A cysteine, next to a leucine on a helix, lies in the binding site of the target, a NifU family protein from Streptomyces. The binder is a helical minibinder of 77 residues. Every complex here is modelled, and every binding outcome is a prediction, not a measurement.

Target sequence: MSATTTARPVTAEETGRRIEEVLDRLTALGNPAAVTAAEELVRSLMDFYGSGLARTLHLLSTTPGEPLPRLLGDELVASLLVLHDLHPEDRDTRIRRALDSVREHDLDVVGFDEDSGTLTLRAATSGGCGCGSGTGAREAAQAALLCFAPEVTAVEVEQAPTLLQIGPASTGAR

Starting binder: SREVTLTLLLISRRAIRGIEAANGDKEKAYKIMSEAMQEMRKVIKDNADKMTDKEKKDLKFLFMILAHSLFGAVKKQ

Target residues are always identified as such; all other residues, and all mutations, belong to the binder.

## Variant 1

Problem: Is the combination of Y30D, Q38Y and H68V an upgrade?

Solution: No, it is a large predicted downgrade. In the starting design, Y30 on helix 2 lies against target R138 and hydrogen-bonds to target Q142 and the backbone of target V155. Q38 bonds to the backbone of target S116, while H68 on helix 3 touches target A12, L146 and C147. The variant cannot be placed reliably, so its contacts are unknown, and no single mutation can be blamed.

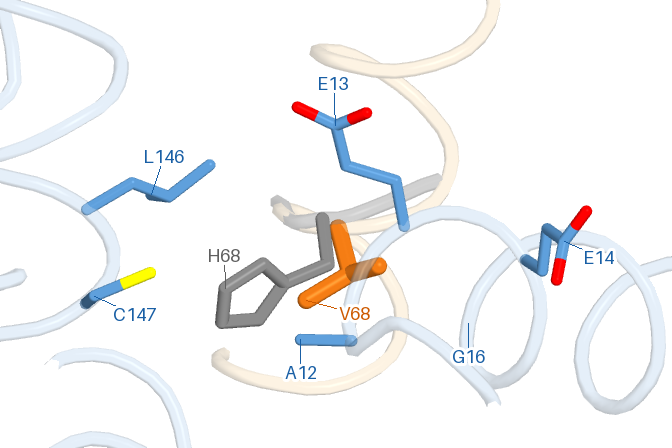
H68V, overlaid on the earlier pose near target A12, L146 and C147, with the old side chain gray, the new one orange and target residues blue. In every panel, a dashed line is a polar contact in that particular model; the discussion ignores those that don't recur across predictions.

## Variant 2

Problem: Following I65V, how does binding compare with the best design so far?

Solution: It is predicted to be comparable. The shorter valine on helix 3 keeps target I19 but loses target L83, suggesting that a smaller hydrophobic side chain suffices. The starting design stays.

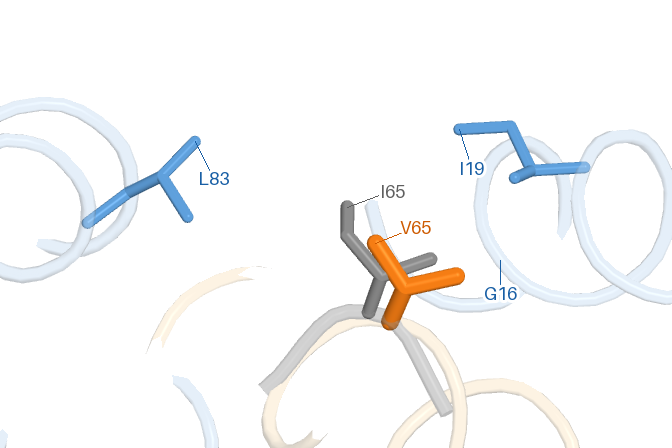
I65V beside target G16, I19 and L83.

## Variant 3

Problem: Does F71K reduce predicted affinity?

Solution: Yes, it does. F71 on helix 3 spreads across target E13, E139, Q142, A143 and L146. Lysine gains a salt bridge to target E13 and a hydrogen bond to the backbone of target A143, but loses target E139 and Q142. A charge may be costly on this partly nonpolar patch.

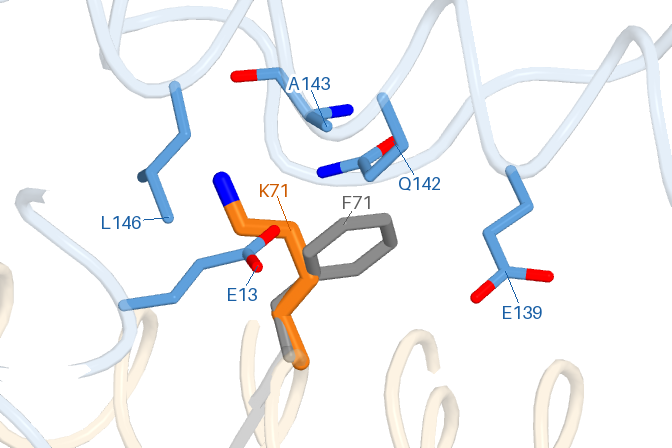
F71K among target E13, E139, Q142, A143 and L146.

## Variant 4

Problem: What's the verdict on R13Y?

Solution: Unfavourable, with far weaker predicted binding. R13 on helix 1 forms a salt bridge with target D24. Tyrosine still rests against that aspartate but cannot pair with its charge, which probably explains the drop.

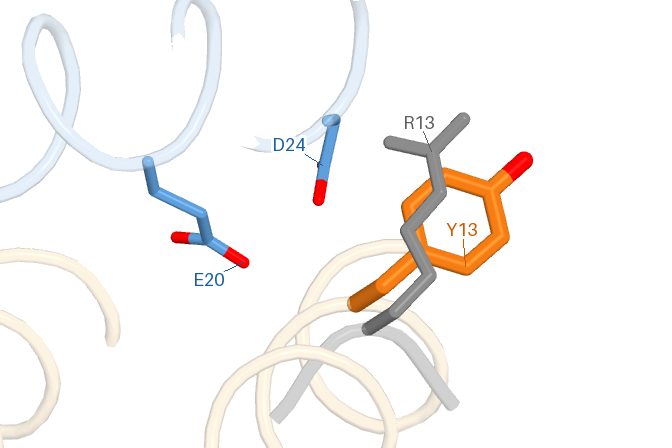
R13Y near target E20 and D24.

## Variant 5

Problem: Does H68R sacrifice modelled binding strength?

Solution: No, it is roughly preserved. Arginine keeps target A12 and trades packing against target L146 and C147 for a hydrogen bond to that leucine's backbone. Gains and losses may cancel, and H68 stays.

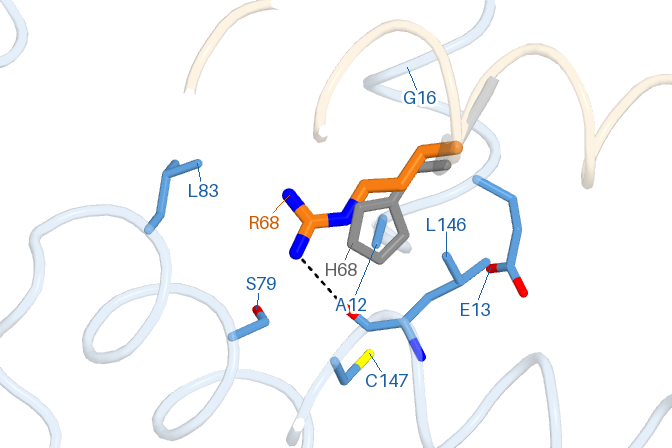
H68R near target A12, L146 and C147.

## Variant 6

Problem: Is R13K an upgrade?

Solution: No, more of a predicted sidegrade, and it is not kept. Lysine loses arginine's packing against target D24 but retains the salt bridge. Set beside R13Y, this suggests that positive charge is what matters here.

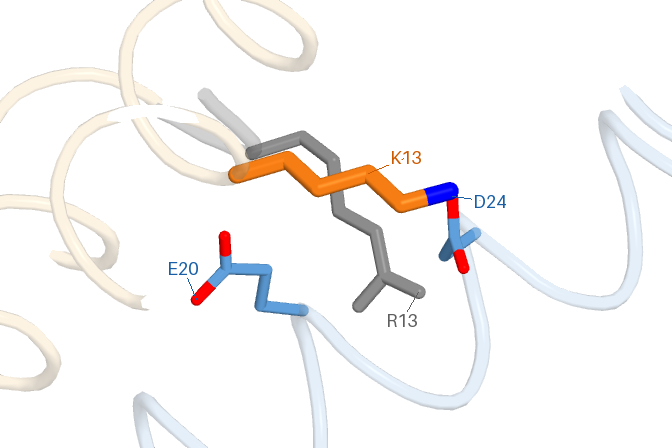
R13K near target E20 and D24.

## Variant 7

Problem: Following F71N, how does the binder compare with the best design so far?

Solution: It is expected to bind comparably. Asparagine gives up most of the ring's packing, keeping target L146 and hydrogen-bonding to target E13. Elsewhere, S12 and S34 gain hydrogen bonds. The ring appears dispensable when its replacement is a neutral amide, though F71 stays.

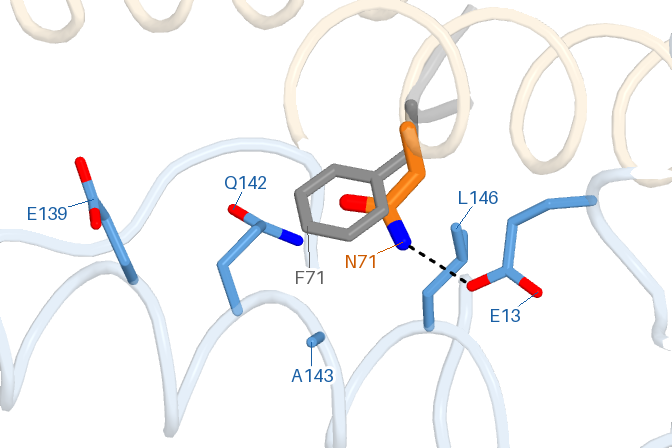
F71N near target E13, A143 and L146.

## Variant 8

Problem: Does G72A reduce computed affinity?

Solution: No, it leaves it about as is. Glycine and alanine alike only graze target E13 from helix 3, so the added methyl group seems to have little to do. It is not kept.

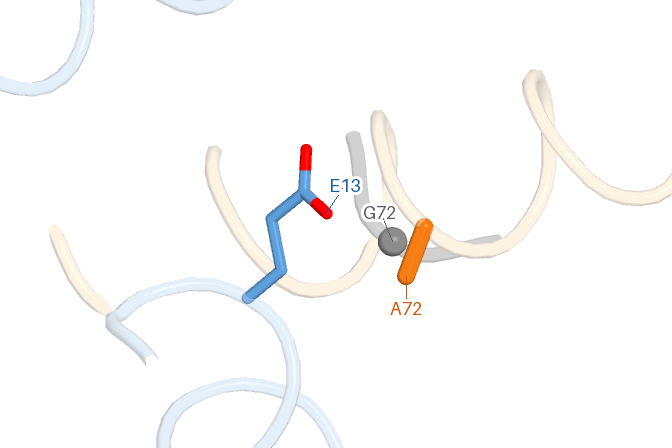
G72A beside target E13.

## Variant 9

Problem: What's the verdict on L66H?

Solution: Favourable: predicted binding improves, and L66H is carried forward. Leucine on helix 3 presses against target E20, whereas histidine only brushes it. That glutamate also loses contact with I16 and gains a hydrogen bond from S12. Its carboxylate plausibly prefers these more polar surroundings.

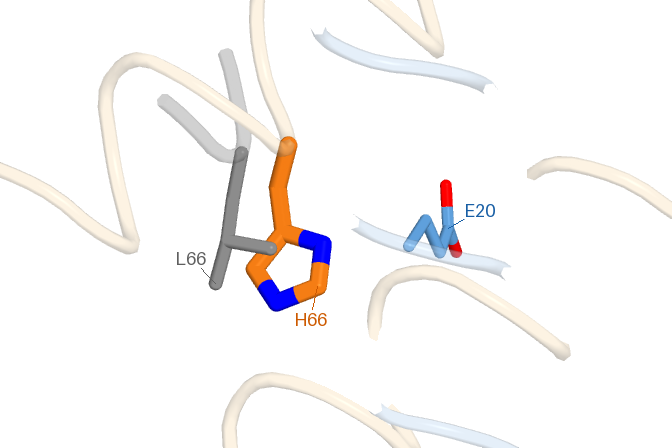
L66H beside target E20.

## Variant 10

Problem: Does K54D sacrifice predicted binding strength?

Solution: No, it is about preserved. Lysine on helix 3 forms a salt bridge with target D47; aspartate loses it and hardly reaches target R43. New contacts from R2, Q38 and R41 may compensate. The best design so far keeps K54.

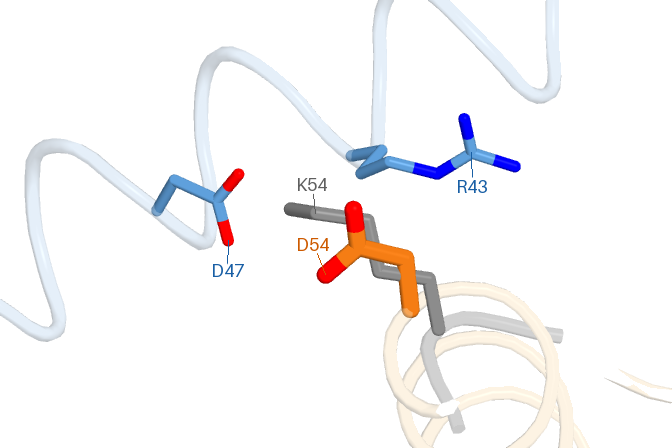
K54D near target R43 and D47.

## Variant 11

Problem: Is F71E an upgrade?

Solution: No, a predicted downgrade. Glutamate loses target E139 and Q142 while putting a negative charge against target E13, and K26 loses its salt bridge to target E139. Since lysine also fares worse and asparagine does not, position 71 seems to disfavour either charge.

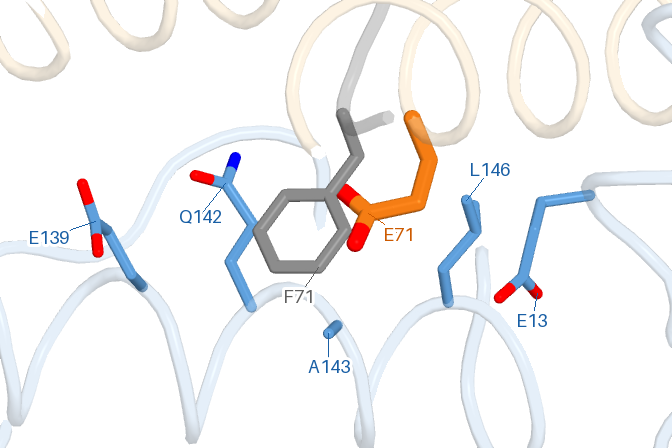
F71E among target E13, E139, Q142, A143 and L146.

## Variant 12

Problem: Following L62M, how does binding compare with the best design so far?

Solution: Modelled binding is similar. Leucine on helix 3 has no lasting contact with the target. Methionine reaches target E39, and F61 picks up target R43, but these additions apparently count for little. L62 stays.

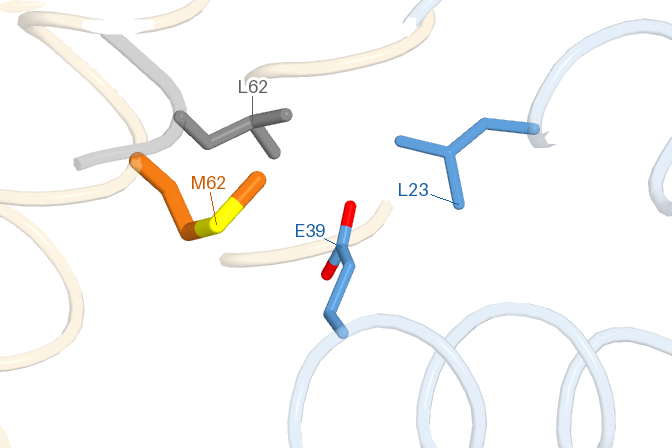
L62M near target L23 and E39.

## Variant 13

Problem: Do I65V, H68F and F71Q together reduce predicted affinity?

Solution: No, they raise it, and all three join L66H. Where histidine touches target A12 and L146, F68 also reaches target E13, S79 and C147. V65 keeps target G16 and I19, while Q71 retains target E13, A143 and L146 but loses target E139 and Q142. Elsewhere, K54 loses its salt bridge to target D47. Fuller packing at 68 is a plausible contributor, but this variant cannot separate the three effects.

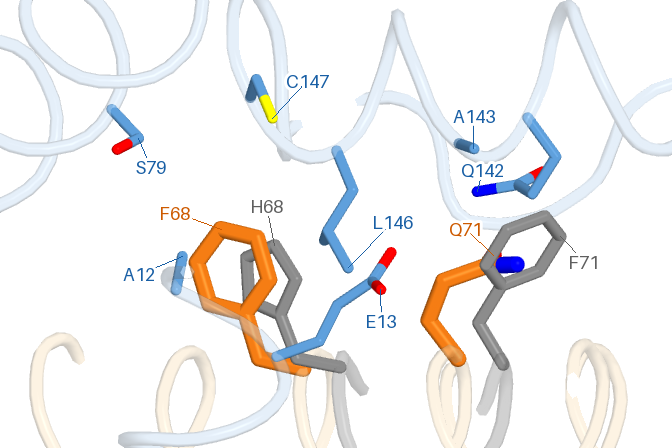
H68F and F71Q near target A12, E13, S79, A143, L146 and C147.

## Variant 14

Problem: What's the verdict on K54D in this background?

Solution: Favourable: computed binding improves, and the mutation is kept. K54 now lacks a stable partner, whereas aspartate settles against the positively charged target R43. Unlike in variant 10, there is no salt bridge to give up, which may explain the different result.

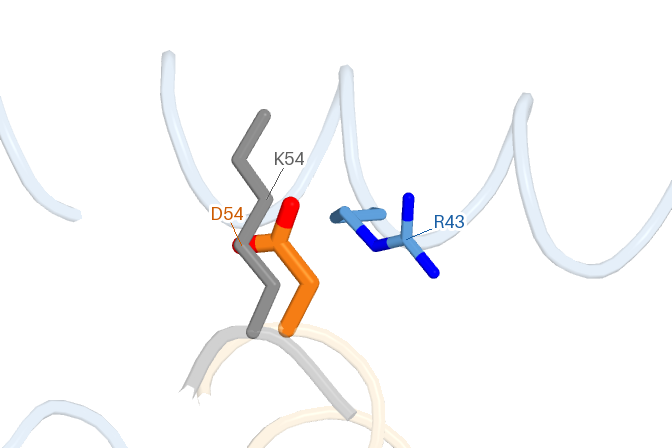
K54D beside target R43.

## Variant 15

Problem: Does F68M sacrifice modelled binding strength?

Solution: Yes, it does. Phenylalanine spans target A12, E13, S79, L146 and C147, but methionine touches only target A12 and G16. Hydrophobicity alone seems insufficient, and the broad ring probably fills this pocket better.

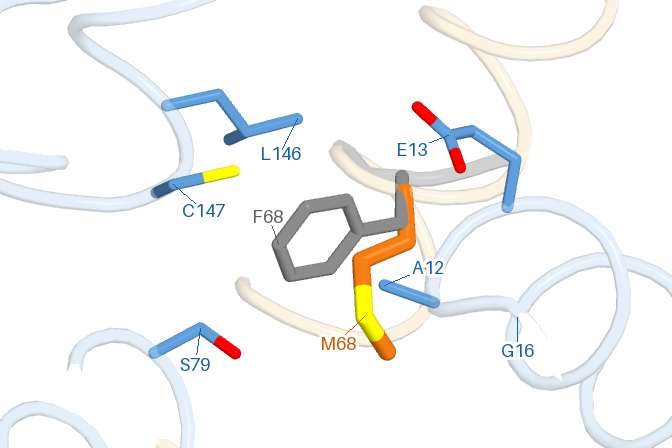
F68M near target A12, G16, S79, L146 and C147.

## Variant 16

Problem: Is the combination of S34T, F68H and S69R an upgrade?

Solution: No, it is a large predicted downgrade. T34 on helix 2 touches target A154 as serine does. H68 loses target S79 and C147, and R69 on helix 3 replaces a hydrogen bond to target E20 with packing and a salt bridge. L6, R13 and Q71 also lose some packing. A less filled pocket or crowding by arginine could contribute, but neither is tested alone.

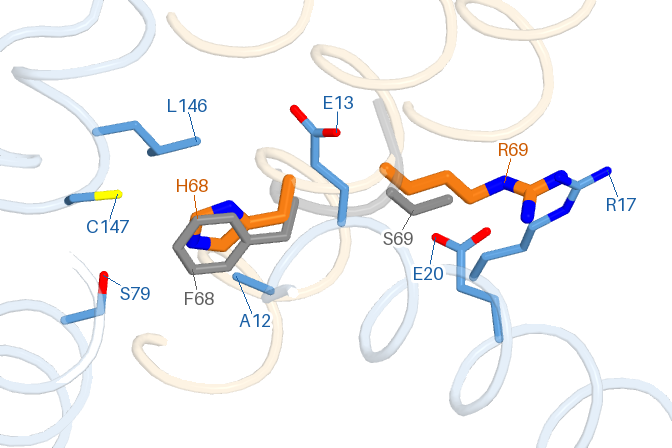
F68H and S69R near target A12, E20, S79, L146 and C147.

## The best design overall

Variant 14 carries K54D, I65V, L66H, H68F and F71Q. It is predicted to bind far better than the starting design, with a confidently modelled interface.

Its sequence: SREVTLTLLLISRRAIRGIEAANGDKEKAYKIMSEAMQEMRKVIKDNADKMTDDEKKDLKFLFMVHAFSLQGAVKKQ

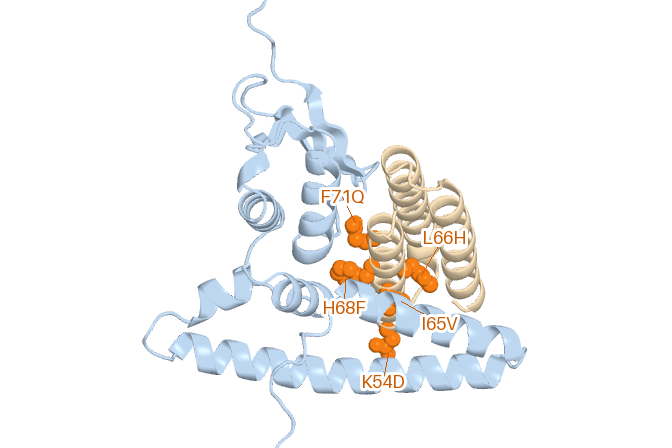
The final complex, with the target pale blue, the binder pale orange and side chains that differ from the start as orange spheres.

## What this target wants

The predictions favour a hydrophobic centre on helix 3. F68 fills the pocket around target A12, S79, L146 and C147, F61 covers target V42, M46 and L83, and valine or isoleucine at 65 meets target I19. On helix 2, Y30 and Q38 supply hydrogen bonds, though neither is tested alone.

Around that centre, the models favour polar partners: a positive side chain at 13 for target D24, histidine over leucine at 66 by target E20, and aspartate at 54 by target R43 once lysine has no salt bridge there. Position 71 accepts phenylalanine or a neutral amide.

The predictions argue against losing the charge at 13, placing either charge at 71, or exchanging F68 for methionine.